The target is a TfoX/Sxy family protein from Chloroflexota, possibly a single domain of it.

Target sequence: MAWEKPSQELIDALEAVTPPPPVERRKMFGMPACFVNGYMFAGVFGHTIMLRLPEAEREKLLRNGGEPFAPMGRTMREYVCPPPSLVADRAKLRPWIKKAQAYAESLPPKQPKPRKGVAASRKPPRP

Starting minibinder sequence: GEEEDKEELMKLAVAVYVGEEGKLPEKIFTPKEKRMQDRIDKAIEKEDYAEAVRVTKQLIKRLEQ

Computed backbone of the complex, before any changes:
């Protein structure tokens, strides 16, 4: 499977529902992705959108035509791809993006991994 | 050729997304790593997939330290 640029329609769909700061927008391999507090929670990958969600919300999407996010057969367990009908409807997609943001914001604070030759630098965990 | 480079790029992109149980993309943190990410995207915009592959390999190596 060769890398291909995502459709502009898909890029625009994610952009239209991307929340404001503190959400950080990144572009990885020509594919936009959303981060908050260092956690990725949404993005374009290939020809679809992926969302990081709690289990109950993933199960809702899977029951309604969503699919696991499993690029090249490698499943990312906390992620799900919404069905194409949801991806195509920004008003319906937006609440799911906000659920994904809220999930990422609920996770424990991330600590950057030290690089070679740098002493470990840690911030105290937050509740 | 170009098609082989695009195939390698996709394998590496998947490795970045799923690496370390899905945590590898969340390790792109320092300014240097973000600049490497920018280099990859600029190479892709120029259709220089061999360069995109080279920088992605370096990024992965750095992230796995």
């Amino acid at each position: 499977m060769a890398w291909e640029k995502p459709s502009q329609e898909l890029i625009d769909a994610l952009e239209a529902v991307t929340p404001p700061p503190p959400v950080e927008r990144r572009k990885m391999f020509g594919m936009p992705a959303c981060f908050v507090n260092g956690y990725m929670f949404a993005g374009v990958f290939g020809h679809t959108i992926m969302l990081r969600l709690p289990e109950a919300e993933r199960e809702k999407l899977l029951r309604n035509g969503g699919e696991p996010f499993a690029p090249m057969g490698r499943t990312m367990r906390e992620y799900v791809c919404p069905p194409p009908s949801l991806v195509a409807d920004r008003a319906k997609l937006r609440p799911w993006i906000k659920k994904a943001q809220a999930y990422a914001e609920s996770l424990p604070p991330k600590q950057p991994k030290p690089r070679k030759g740098v002493a470990a630098s840690r911030k105290p965990p937050r509740p | 050729g170009e098609e082989e480079d695009k195939e390698e790029l996709m394998k590496l992109a998947v490795a970045v997304y799923v690496g370390e149980e899905g945590k590898l993309p969340e390790k792109i943190f320092t300014p240097k790593e973000k600049r490497m990410q920018d280099r990859i995207d600029k190479a892709i915009e120029k259709e220089d997939y061999a360069e995109a592959v080279r920088v992605t390999k370096q990024l992965i190596k750095r992230l796995e330290q």

Every structure and binding outcome here is computed, and none is measured.

The first mutant carries D41N, and the predicted verdict is stabilizing for binding. In the binder's third helix, D41 lies against target K27 and hydrogen-bonds to the backbone of target F29 and G30. Asparagine keeps these contacts and adds a bond to the K27 backbone, probably because an amide can donate hydrogen bonds as well as accept them. This mutant becomes the reference.

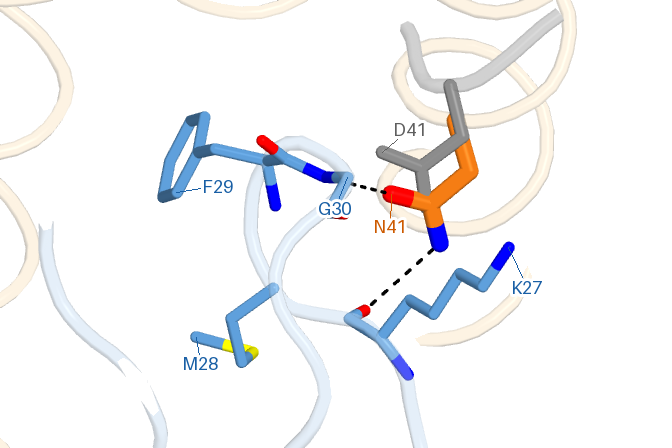
D41N beside target K27, F29 and G30, with the old side chain gray, the new one orange and target residues blue. In every panel, a dashed line is a polar contact in that particular model; the description keeps to bonds found in a majority of the models.

Against the target, K34Y, N41Y and T56M together make for a far worse predicted binder. Binder Y34 gains a hydrogen bond to target R26, and M56 touches target F29 as threonine did. Y41, however, gives up all three backbone bonds and only rests on target G30, and the pose shifts. Those lost bonds are a plausible cause, though no replacement is isolated.

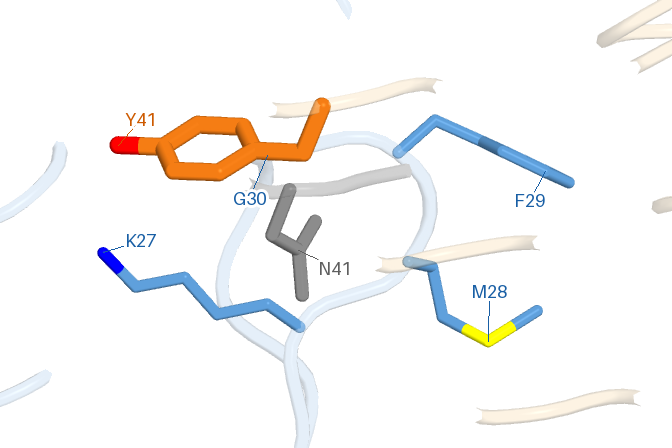
N41Y with target K27, M28, F29 and G30.

The predicted affinity class for A15Y, E26M and I44M is severely compromised. Binder Y15 finds no lasting partner, M26 settles against target N37, G38 and K110, and M44 keeps isoleucine's contacts with target W3 and F29. The binder repositions, and its Y17 loses side-chain packing with target F29 and M50 while gaining backbone bonds. The blame cannot be divided among the three.

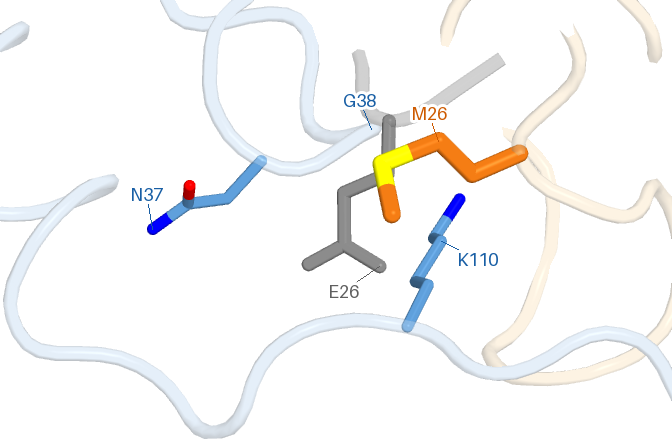
E26M near target N37, G38 and K110, with the old binder overlaid on the new pose.

With E3L, L9E and E26I, the binder is modelled to hold the target much more loosely. Binder positions 3 and 26 have little contact before or after, but L9, in the first helix, lies on target W3 and glutamate does not. The pose moves, and binder K6 loses its backbone bond to W3. A charge may be poorly suited to this aromatic surface.

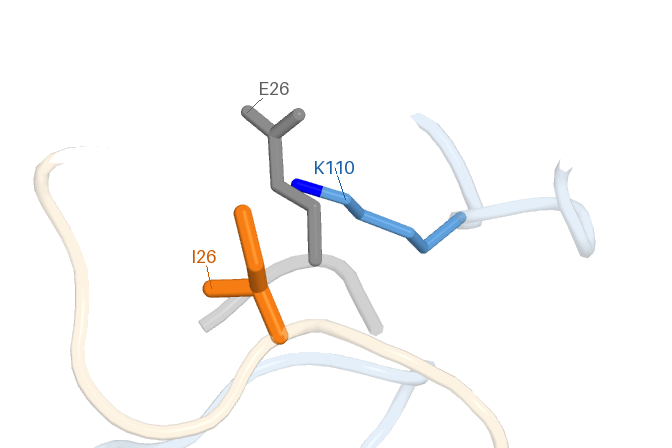
E26I near target K110, with the old binder overlaid on the new pose.

If F29L is tested, it should come out behind the reference. The binder's F29 sits in a loop and leans on target M28, whereas leucine makes no persistent contact. The larger ring probably supplies the reach needed to meet the methionine.

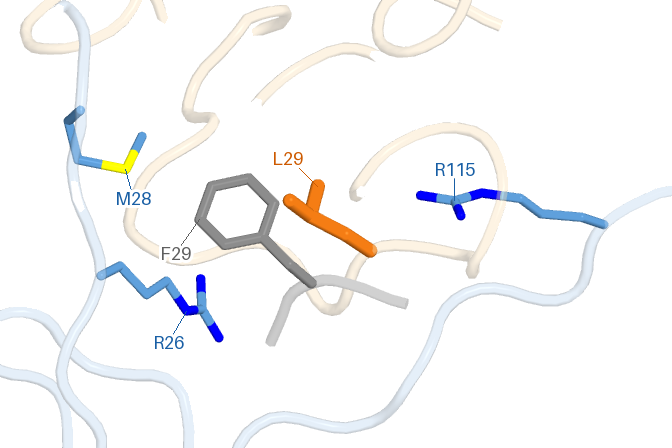
Binder F29L with target R26, M28 and R115.

The short version for E7L: likely no change in binding. Both glutamate and leucine touch target A2 from the first helix, which suggests that this contact does not need a charge.

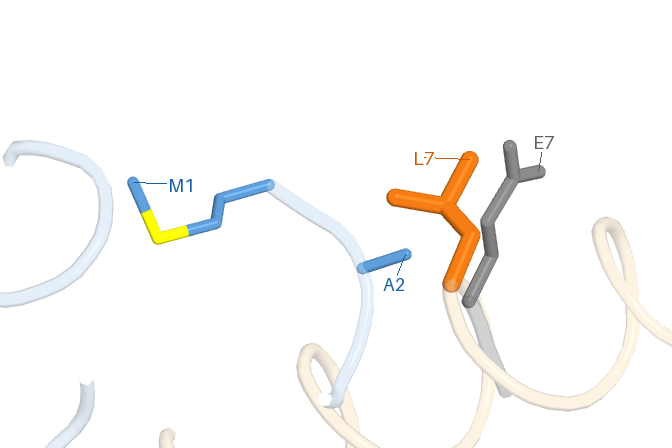
E7L beside target M1 and A2.

The next mutant is Y17L, with a predicted verdict of neutral for binding. From the first helix, binder Y17 reaches target M28, F29, M40, F45, M50 and M76, while leucine retains only M40 and F45. The contacts do not explain why so much can be lost at no apparent cost, although a smaller hydrophobe may cover the part that matters.

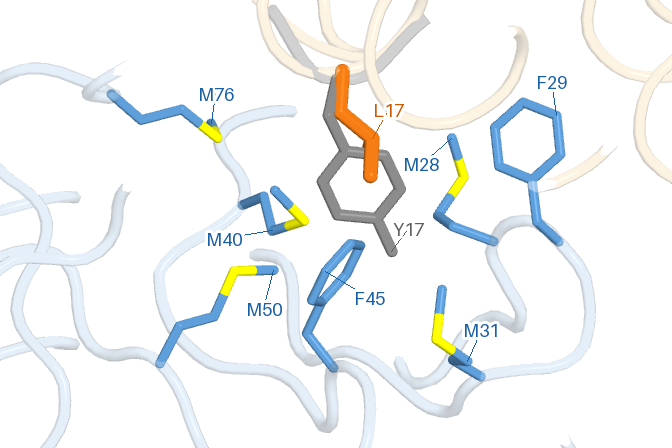
Y17L among target M28, F29, M31, M40, F45, M50 and M76.

M10E, E20N and L24N make for a worse binder in the prediction. Binder M10 spans target M1, A2, W3 and F45, but glutamate leaves all four and touches M72 instead. N20 only grazes target K110, and N24 loses leucine's faint contact with target M28 and M40. Putting a charge on a nonpolar patch is the likeliest cost, though it is not tested alone.

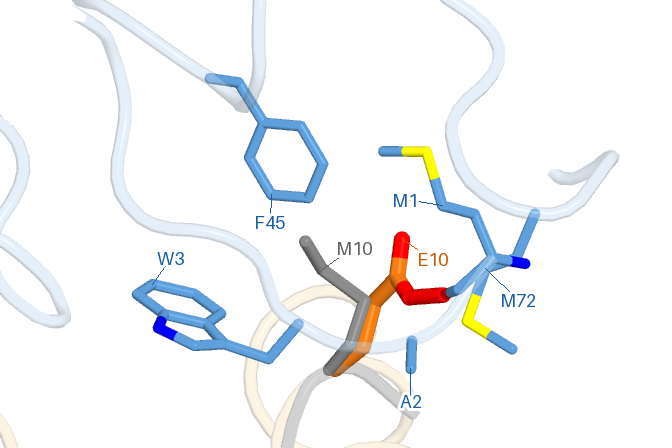
M10E with target M1, A2, W3, F45 and M72.

For K6Q, K27R and I28H, expected affinity is compromised. Binder Q6 still touches target A2 and W3 and bonds to the W3 backbone, R27 stays peripheral, and H28 trades target K110 for N37. Nearby, binder M10 slips off target M1 and A2. These modest rearrangements point to no clear culprit.

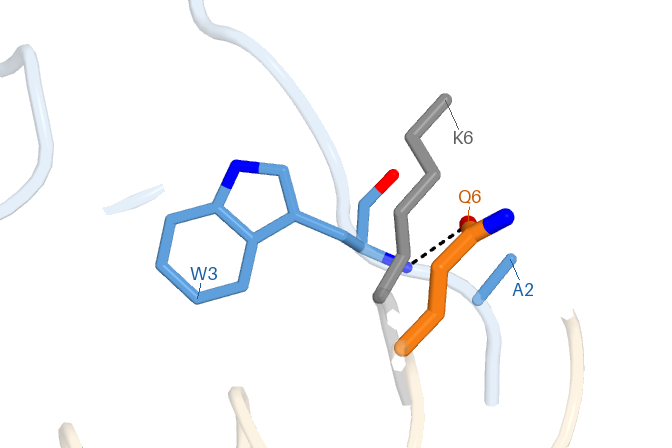
K6Q beside target A2 and W3.

As for R62N, the mutant is predicted to bind much like the reference. Neither residue makes a sustained target contact from this site in the fourth helix, so there is little to gain or lose.

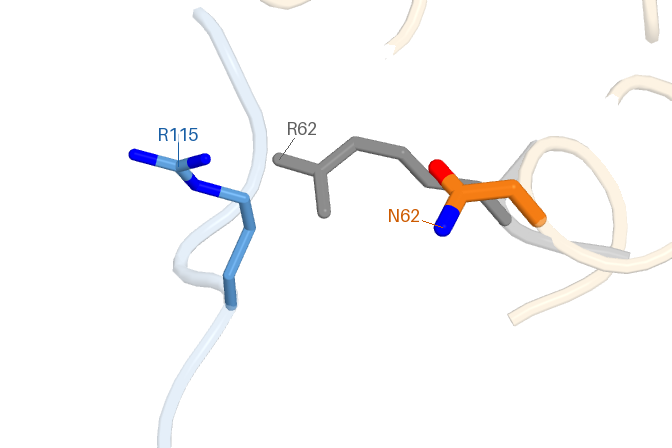
R62N with target R115.

If E7P is tested, it should finish level with the reference. Proline keeps the contact with target A2. It often disrupts helices, but may be tolerated here because it lies near the start of one.

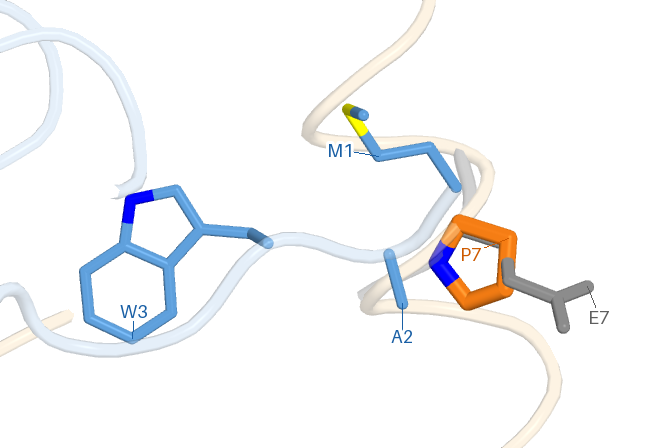
E7P beside target M1, A2 and W3.

In brief, E26G likely leaves binding unchanged. In this reference, binder E26 in the second helix only brushes target Y39, R52 and K110, and glycine stays similarly marginal near Y39, K110 and Q111. The side chain appears dispensable.

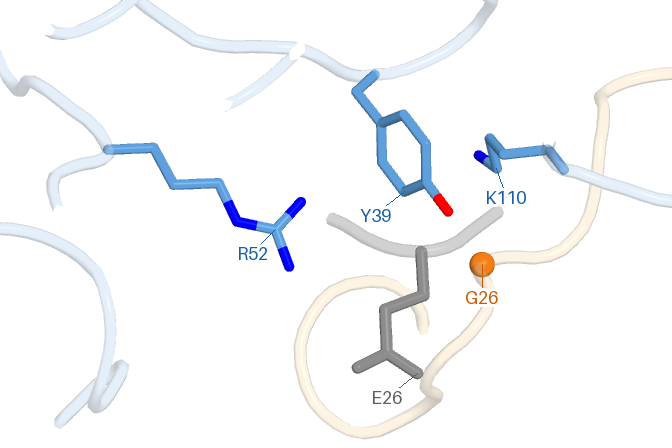
E26G near target Y39, R52 and K110.

The computed verdict on I28L is neutral for binding. The binder's loop residue I28 touches target K110 and leucine has no stable partner, so that contact seems to contribute little.

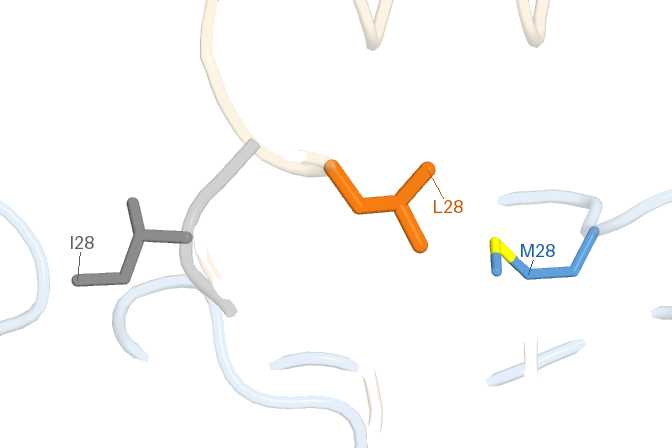
I28L near target M28, with the old binder overlaid on the new pose.

Against the target, Q37M makes for a better predicted binder. Binder Q37, in the third helix, rests on target M28, and methionine extends the contact to target F29. A flexible nonpolar chain probably suits these two hydrophobic residues better than an amide does. This mutant, which retains D41N, becomes the reference.

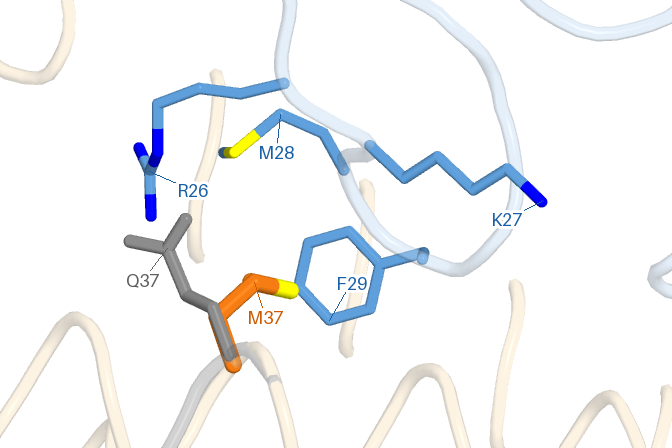
Q37M beside target R26, K27, M28 and F29.

The predicted affinity class for L24Y, E26D and I44R is heavily compromised. Binder Y24 loses leucine's contact with target M28. D26 loses the salt bridge to target R52 and backbone bond to K110 that E26 makes in this reference. R44 keeps target W3 but not F29, and binder K6 loses its bond to W3. Lost nonpolar packing may matter most, but the effects are not separated.

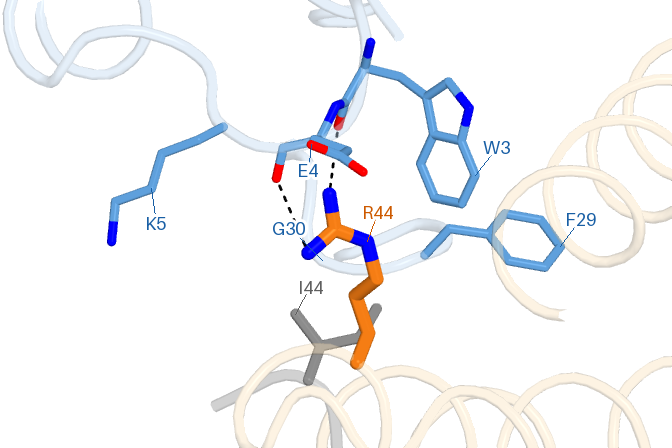
I44R with target W3, E4, K5, F29 and G30.

With E26Q alone, the binder is expected to hold the target about as tightly as the reference does. Glutamine gives up the bridge to target R52 and the bond to K110, leaving only glancing contacts. As with glycine, the result suggests that this position needs no negative charge.

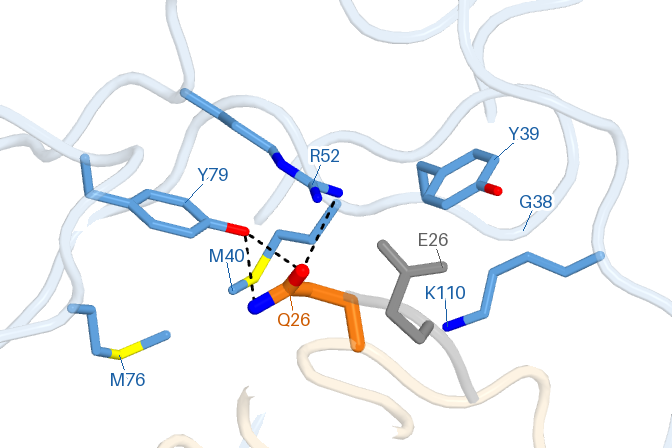
E26Q near target Y39, R52 and K110, with the old binder overlaid on the new pose.

If A13V, V14S and P25V are tested together, they should come out ahead of the reference. Binder A13 touches only target F29, while valine also reaches W3 and F45. S14 releases target F45 but keeps P71 and M72. V25 lies on target M40, replacing proline's contacts with M76 and Y79 and its backbone bond to R52. Growth at 13 and shrinkage at 14 may fit the first helix better to the aromatic patch, but the credit belongs to the set. All three pass into the new reference.

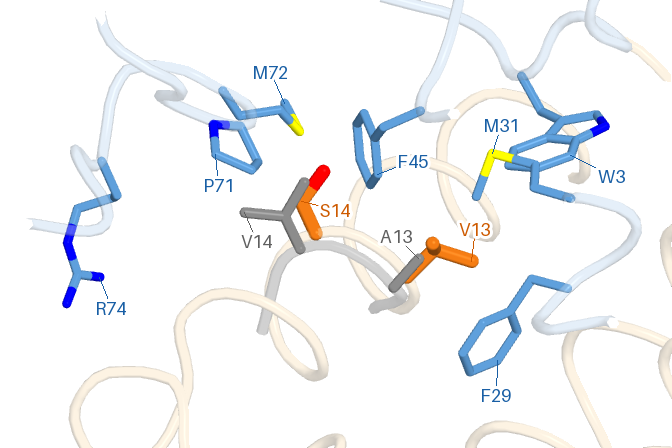
V14S and A13V with target W3, F29, F45, P71 and M72.

The short version for I44Y: likely much worse binding. From the third helix, binder I44 touches target W3, K5 and F29, and tyrosine keeps these and adds G30. Yet binder K6 loses its packing on target A2 and W3 and its backbone bond to W3. The bulky ring may displace the target's N-terminal segment, costing more than the added contact returns.

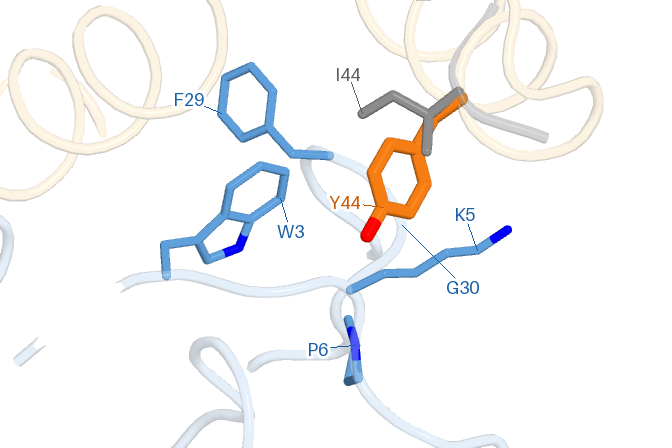
I44Y with target W3, K5, F29 and G30.

The best design carries A13V, V14S, P25V, Q37M and D41N. It is predicted to bind far better than the starting binder, with a confidently modelled interface.

Final sequence: GEEEDKEELMKLVSAVYVGEEGKLVEKIFTPKEKRMMDRINKAIEKEDYAEAVRVTKQLIKRLEQ

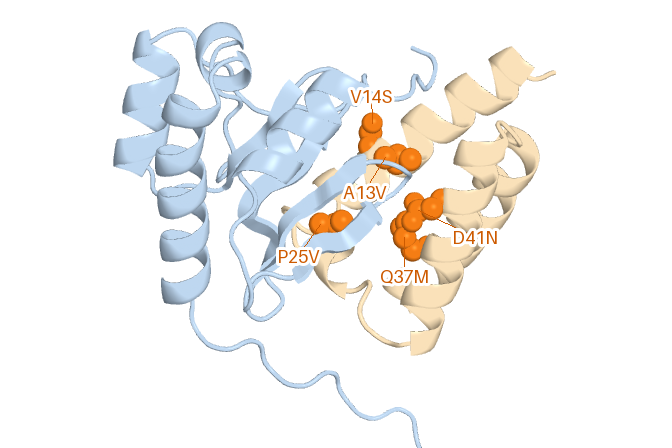
The final complex, with the target pale blue, the binder pale orange and side chains that differ from the start as orange spheres.

The predictions favor a binder that covers the target's nonpolar surface around W3, M28, F29 and F45. Binder L9, M10, V13, V16, M37, I40 and I44 supply much of that cover. Valine at 13 is favored in combination with S14 and V25, methionine beats glutamine at 37, and phenylalanine beats leucine at binder position 29. Position 17 meets target M40 and F45 and accepts either tyrosine or leucine. The favored polar contacts are to the target's backbone: asparagine at binder position 41 bonds to K27, F29 and G30, and the backbone at binder position 6 pairs with that of W3.

Binder positions 7 and 62 tolerate the replacements tried, 28 accepts leucine, and the salt bridges from 26 appear optional. The predictions argue against tyrosine at 44. Less certainly, since these appear only in combined mutants, they also disfavor a large ring at 41 and charges at 9, 10 or 44. Extra contacts seem worthwhile only when they preserve the backbone bonds and nonpolar packing already in place.